Substitutions in a minibinder against a PaaX-like C-terminal domain

The target is an Enterobacterales protein containing a transcriptional repressor PaaX-like C-terminal domain, and the sequence used may be just one domain of it. The site is mostly helical, with hydrophobic side chains interspersed among arginines and other polar residues.

Target sequence: MEECWHLTEQNEMYEAFIALFRPLLPLLRDCDPSELTPDRCFQIQLLLIHFYRRVVLKDPLLPEELLPAHWAGQTARQLCINIYQRVSPGALAFVSER

Starting binder: MNSKSVKEFKEEGEEALENLFESFGSKNPEKVDKIVEETFEEIAKFLKKDLGIKPKNKKDAYILFIKFVEKLLDIE

In silico complex, binder last:
């Protein structure tokens, strides 16, 4: 019963995450590789994982059979992975230099 | 239905990403540095209060947080 209200709010959090970060994908794809410096990779990764963990840690992680239609959790997860994997090498290089 | 926490999350995210995108134009790196430092402080607080982990320094906090997030994403 209370779970239905929290699931709606949880899904809105996933949708907010997607709206915030999805525009970053074309920027990463279209930018000159020399402009995606280690410090920028670190900045992107830090913000990405900080905001993602705030959403996912509130998720009860119910099986798909119990989730509402149009659940955005998997889309948000895949978006996070896509950005994370693109910036992770540069971010690790940046941190290794310190 | 309309949650104050969702609105606050959106506003915080929009501010952080707006400053990040402006930094690609080399306009004001000080604003990005401040946001990054504030984010780092929140991560360190999260590790201590929610996970019971006390990082030795900032690099240690970052590595511990990355390992935690990689488990959440189920990647290795």
């Amino acid at each position: 019963m209370e779970e239905c209200w929290h699931l709606t709010e949880q899904n809105e959090m996933y949708e907010a995450f997607i709206a915030l970060f999805r525009p970053l994908l074309p920027l990463l794809r279209d930018c000159d590789p020399s402009e995606l410096t280690p410090d920028r990779c670190f900045q992107i990764q830090l913000l990405l994982i900080h905001f993602y963990r705030r959403v996912v840690l509130k998720d009860p992680l119910l099986p798909e059979e119990l989730l509402p239609a149009h659940w955005a959790g998997q889309t948000a997860r895949q978006l996070c992975i896509n950005i994370y994997q693109r910036v992770s090498p540069g971010a690790l290089a940046f941190v290794s230099e310190r | 239905m309309n949650s104050k926490s969702v609105k606050e999350f959106k506003e915080e995210g929009e501010e952080a990403l707006e400053n990040l995108f402006e930094s690609f134009g080399s306009k004001n790196p000080e604003k990005v540095d401040k946001i990054v430092e504030e984010t780092f402080e929140e991560i360190a607080k999260f590790l201590k209060k929610d996970l019971g982990i006390k990082p030795k320094n900032k690099k240690d906090a970052y590595i511990l947080f990355i390992k935690f997030v990689e488990k959440l994403l189920d990647i290795e």

The binder has 76 residues and three helices. Helix 1 lies along the target's M13, L20 and F51, helix 2 crosses its L46 and H50, and helix 3 runs past its I49 toward Y84. Each variant is made from the best design so far, called the parent, and compared with it. All structures and binding effects are model predictions, so experiments could show something different.

1. F9Q replaces a helix 1 phenylalanine nestled among the target's M13, A16, F17, L20, F51, R54 and V55. The prediction places the variant below the parent. Q9 leaves that pocket and lies against the target's D30 instead. A smaller, polar amide is probably a poor substitute for a ring in such hydrophobic surroundings, and F9 stays.

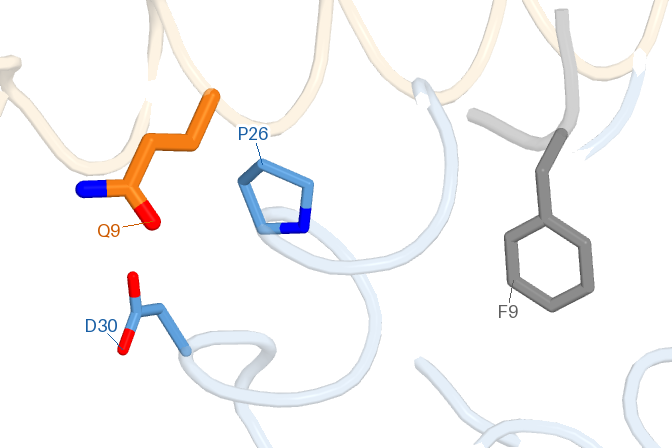
F9Q near target P26 and D30, with the old binder laid onto the new pose, the old side chain gray, the new one orange and target residues blue. These views use one predicted model apiece and draw its polar contacts as dashes; the discussion ignores those that don't recur across predictions.

2. In L17F + I43G + L73M, the original residues touch the target's L20 and F21 (from L17), L46 (from I43), and Y52, C80 and I81 (from L73). With these substitutions, the binder is predicted to grip worse. F17 and M73 keep their partners, and M73 adds the target's Y84, but G43 has no steady contact. Glycine removes packing and tends to destabilize helices, making it a plausible but unproven culprit. The set is dropped.

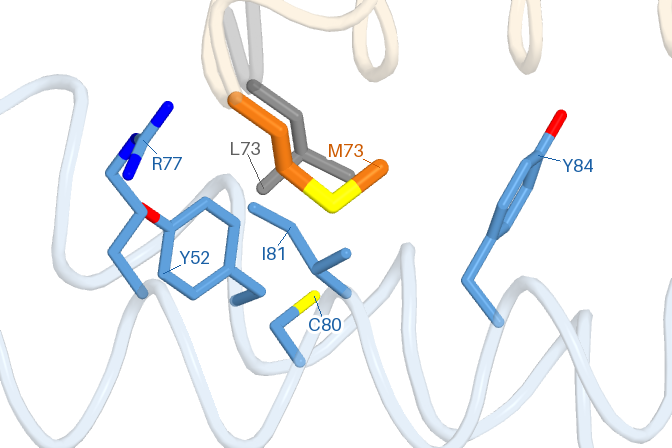
L73M among target Y52, R77, C80, I81 and Y84.

3. F65Q changes a helix 3 ring resting on the target's I49, H50 and R53. Predicted affinity is essentially unaltered. Q65 loses H50, but still packs against I49 and R53 and hydrogen-bonds to the arginine. The polar bond may offset the lost surface, suggesting that a ring is optional here. The parent is kept.

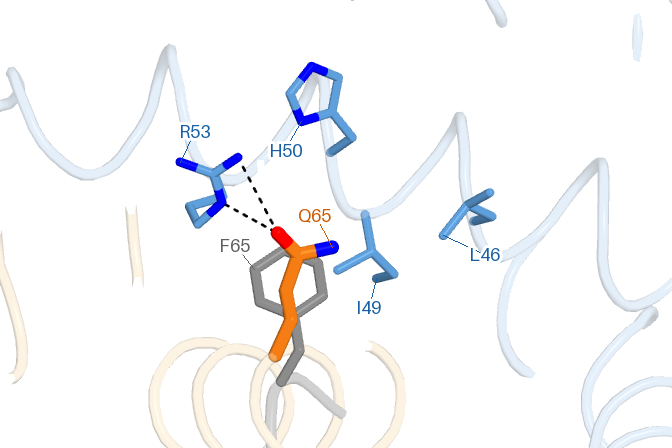
F65Q beside target L46, I49, H50 and R53.

4. S5M + S23K + F24E alters a serine that grazes the target's E9, another that hydrogen-bonds to its R40, and a phenylalanine packed on that same arginine. The variant is modelled to bind about as well. M5 only brushes the target, and neither K23 nor E24 holds a steady contact. The backbone of binder L20 picks up a hydrogen bond to R40, which may compensate. None is carried forward.

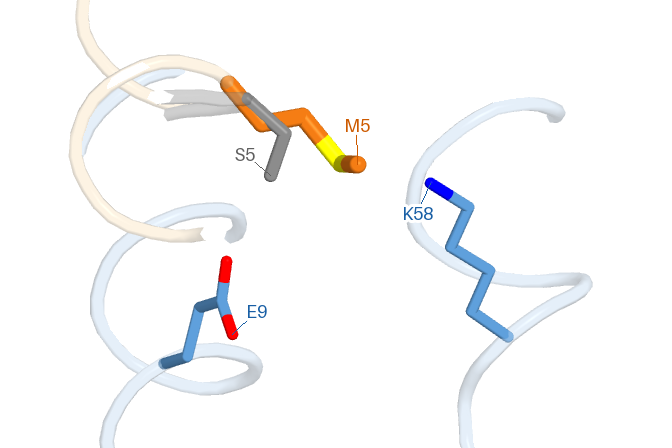
S5M near target E9 and K58.

5. L73Y swaps the leucine that packs against the target's Y52, C80 and I81 and makes a backbone hydrogen bond to its R77. It ranks below the parent in the prediction. Y73 keeps the backbone bond and Y52, but touches V56 in place of C80 and I81. The rigid ring is probably too bulky for the leucine's recess, so L73 remains.

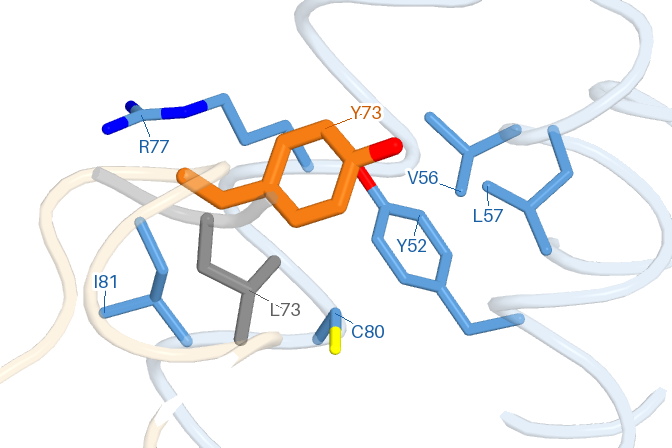
L73Y with target Y52, V56, L57, R77, C80 and I81.

6. L17I rearranges the branching of a side chain lying on the target's L20 and F21. With it, the binder's expected grip is about the same. I17 holds F21 and loses L20. A hydrophobic residue of equal size apparently serves well enough, and the parent is unchanged.

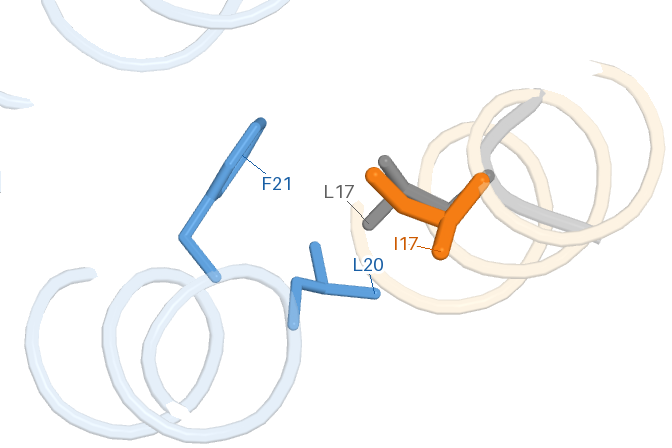
L17I beside target L20 and F21.

7. F40L shrinks a helix 2 residue that packs on the target's L46. Predicted affinity rises greatly. L40 touches the same leucine, while elsewhere binder L20 gains the target's Q43, and the backbone bond to target R40 moves from binder S23 to F24. These contacts do not explain so large an effect, though a smaller side chain may let the helices settle better. This variant becomes the parent.

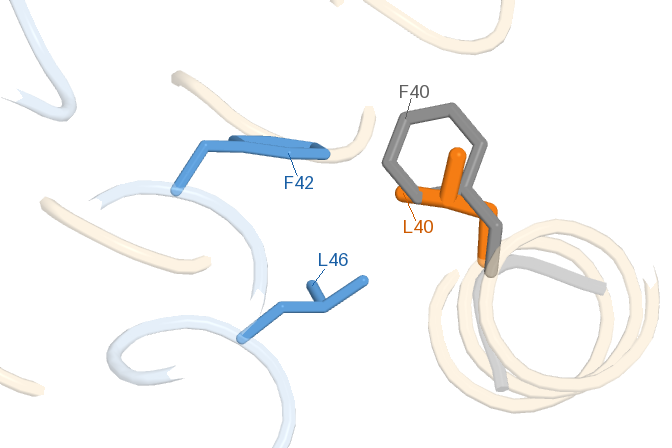
F40L next to target F42 and L46.

8. F65L + I66R + L72K changes three helix 3 residues. F65 sits on the target's I49, H50 and R53, I66 on its Q45, I49 and Y84, and L72 on its L57. The variant is predicted to bind better. L65 retains I49 and R53, and K72 lies against V56. R66 hydrogen-bonds to the target's Q45, Y84 and S88 while packing on Y84 and L92. Arginine's long stem and polar tip suit such a mixed patch, although its contribution is not isolated. All three are carried forward.

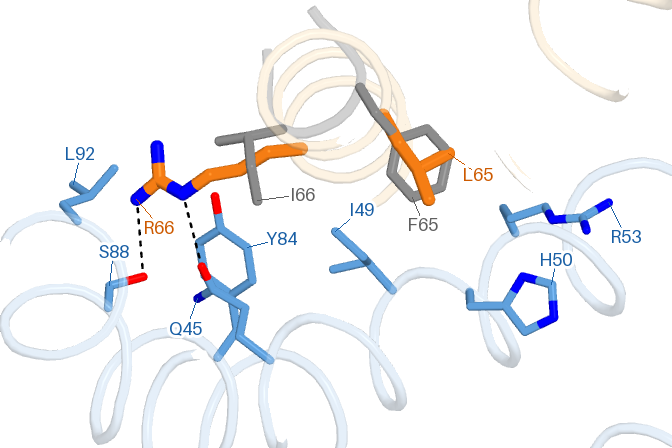
I66R and F65L with target Q45, I49, H50, R53, Y84, S88 and L92.

9. I35W + R66M + L73G replaces an isoleucine that skims the target's L47, the newly added arginine, and the leucine against target Y52, R77, C80 and I81. The modelled result falls below the parent. W35 packs on the target's L46 and L47, but M66 keeps only the packing on Y84 and L92, without hydrogen bonds, and G73 makes just glancing contact. Either loss could outweigh the added tryptophan surface. The set is discarded.

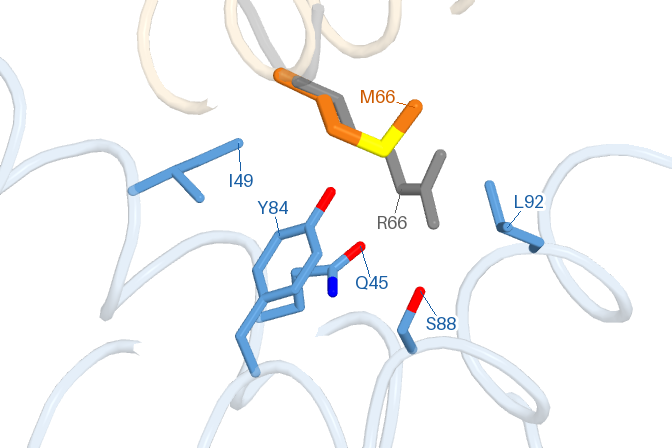
R66M among target Q45, I49, Y84, S88 and L92.

10. E12Q neutralizes a binder glutamate that packs on the target's F51 and forms a salt bridge with its R54. The computed grip is about the same. Q12 keeps F51 and hydrogen-bonds to R54, so a similarly shaped polar partner seems sufficient without the charge. The parent keeps its glutamate.

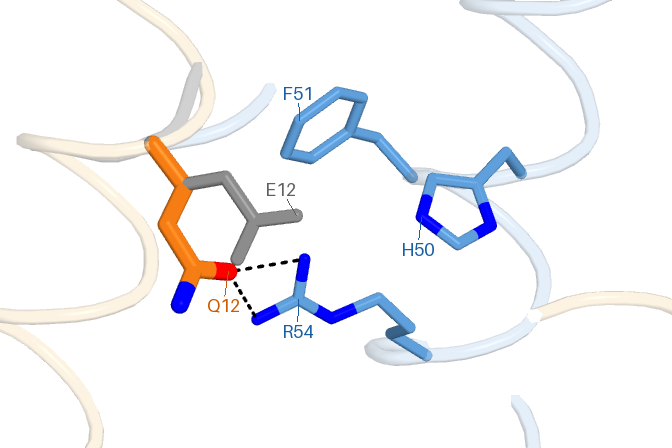
E12Q beside target H50, F51 and R54.

11. G13V + Y62D + R66S involves a glycine barely reaching the target's L20 and F51, a tyrosine that packs on its F42, I49 and V95 and bonds to Q45, and the arginine bonded to its Q45, Y84 and S88. Predicted affinity drops sharply. No reliable pose emerges, so new contacts cannot be read. Shortening two large helix 3 side chains and putting a charge near hydrophobic residues could both hurt, as could crowding by valine. None is kept.

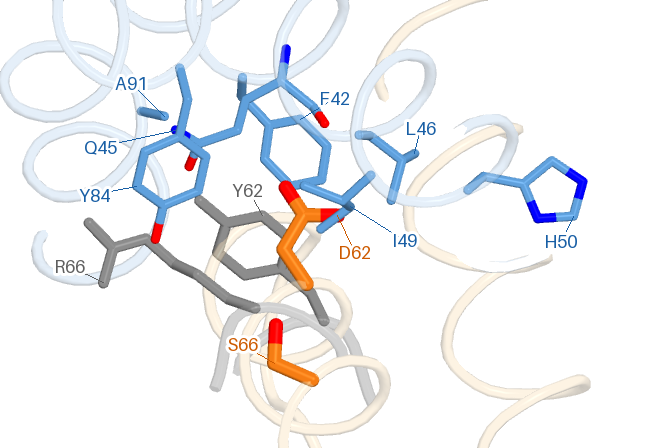
Y62D and R66S, with the variant laid onto the earlier design's pose, near target F42, Q45, L46, I49, H50, Y84 and A91.

12. In M1N + N2M + V32L, binder M1 grazes the target's E9, N2 packs on that glutamate and bonds to it through the backbone, and V32 touches the target's Q43. The variant is expected to bind better. N1 has no steady contact, M2 packs on the target's H6 and E9, and L32 stays on Q43. Binder L17 and L20 also gain the target's L24. Fuller packing along helix 1 may be responsible, but no single substitution can be credited. This is the new parent.

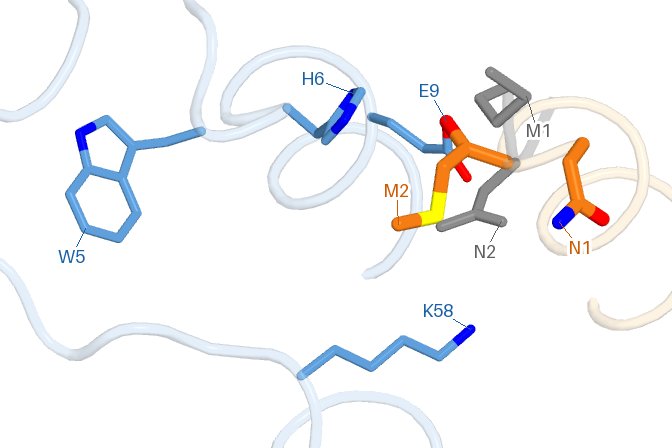
N2M and M1N near target W5, H6, E9 and K58.

13. L17A + F46I + Y62F trims residues touching the target's F21 and L24 (from L17), R53 and L57 (from F46), and F42, Q45, I49 and V95 (from Y62). The prediction puts it below the parent. A17 only brushes the target's L20, and I46 loses L57. F62 packs extensively, adding the target's L46, but lacks the hydroxyl to bond with Q45. Each gives something up, so the cause is uncertain. The parent stands.

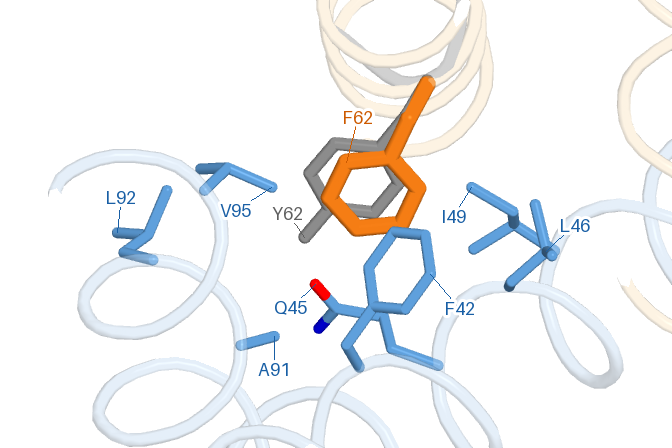
Y62F among target F42, Q45, L46, I49, A91, L92 and V95.

14. L73V shortens the leucine seated against the target's Y52, R77, C80 and I81. With valine, the binder is predicted to grip about equally well. V73 preserves all those contacts, including the backbone bond to R77. Unlike tyrosine, a compact aliphatic side chain apparently still fits the recess. The parent retains leucine.

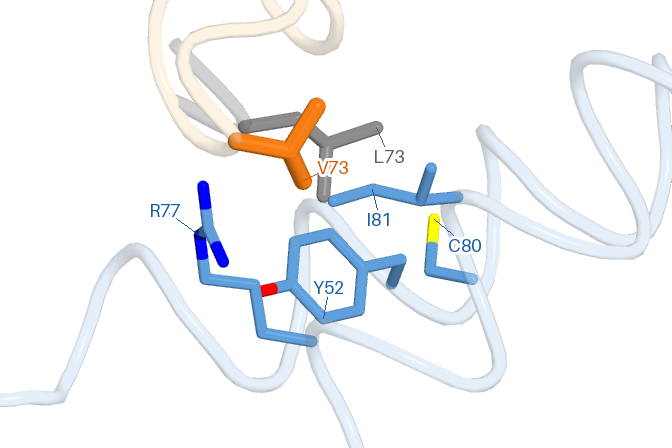
L73V among target Y52, R77, C80 and I81.

15. G13Y adds a large ring where the binder barely meets the target's L20 and F51. Computed affinity decreases. Y13 hydrogen-bonds to the target's H50 and R54 and packs on both, as well as F51. However, binder F9 loses the target's L20, binder E12 loses F51, and binder L17 loses L24. The ring probably wedges helix 1 out of place, costing more than its own contacts return. G13 stays.

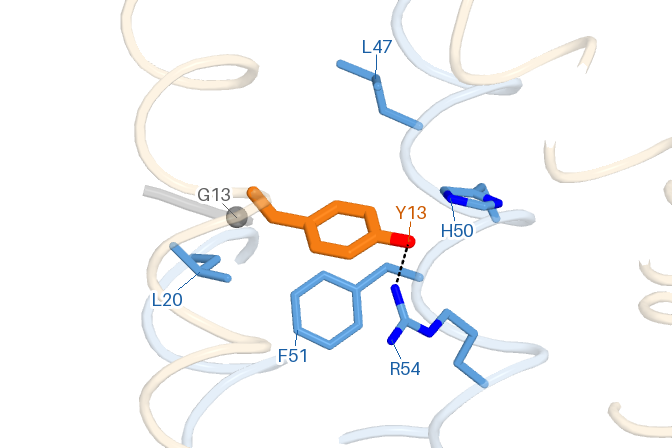
G13Y with target L20, L47, H50, F51 and R54.

16. M2P + V6K + G13A changes the methionine on the target's H6 and E9, the valine on its E9, E12 and M13, and the same glycine near F51. The variant is modelled to bind about as well. P2 keeps only E9, K6 forms a salt bridge with target E12, and A13 packs on F51, while binder L17 and L20 lose the target's L24. Gains and losses may cancel, and the set is not adopted.

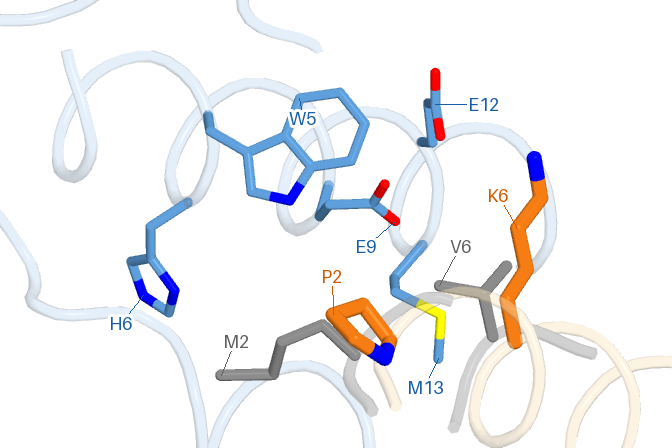
V6K and M2P near target W5, H6, E9, E12 and M13.

17. A16L + Y62H + I75S replaces an alanine on the target's L47 and F51, the tyrosine on its F42, Q45, I49 and V95, and a loop isoleucine on its I81 and Y84. The prediction places it far below the parent. L16 keeps only F51. H62 still bonds to Q45 but loses I49 and V95, and S75 has no steady contact. Binder R66 also loses its bonds to Q45 and Y84. Loosening around helix 3 is a likely cause, though the blame cannot be divided. The set is dropped.

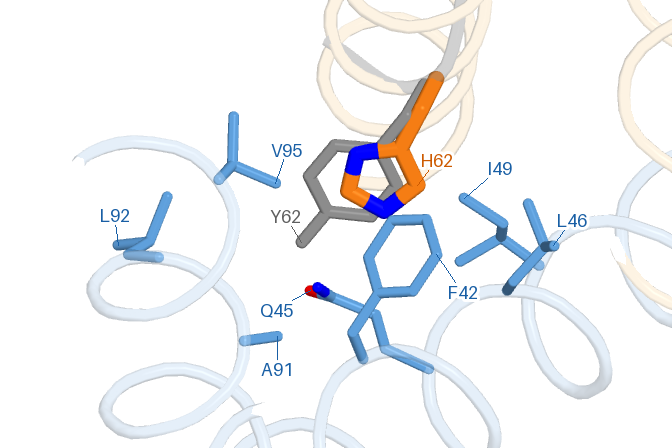
Y62H among target F42, Q45, L46, I49, A91, L92 and V95.

The best design overall is variant 12, which carries M1N + N2M + V32L + F40L + F65L + I66R + L72K. It is predicted to bind far better than the starting binder, with a confidently modelled interface.

Final binder: NMSKSVKEFKEEGEEALENLFESFGSKNPEKLDKIVEETLEEIAKFLKKDLGIKPKNKKDAYILLRKFVEKKLDIE

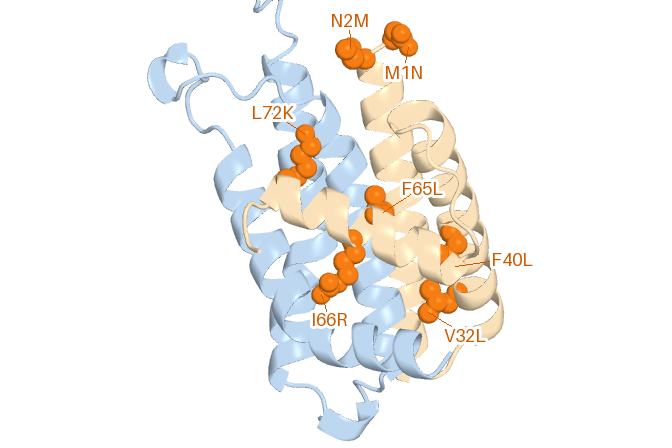
The final complex, with the target pale blue, the binder pale orange and side chains that differ from the start as orange spheres.

For this target, the predictions favor hydrophobic anchors of the right size. On the binder, that means phenylalanine at 9 in the pocket around target F17 and F51, leucine or isoleucine at 17, and leucine or valine at 73 against target C80 and I81. Leucine over phenylalanine at binder position 40, beside target L46, gives the one large gain traceable to a single substitution.

They also favor side chains that both pack and hydrogen-bond around the target's Q45 and Y84, namely binder Y62 and R66. Hydrophobic residues at binder positions 43, 46 and 75 look worth keeping too, although all this evidence comes from combined substitutions. Binder position 12 accepts glutamate or glutamine opposite target R54, and 65 needs no ring.

The things to avoid, according to the predictions, are a polar replacement such as glutamine at binder position 9, bulky rings at 13 or 73, and stripping several packing side chains at once. Position 13 is best left small, since new contacts there can come at the expense of the rest of helix 1.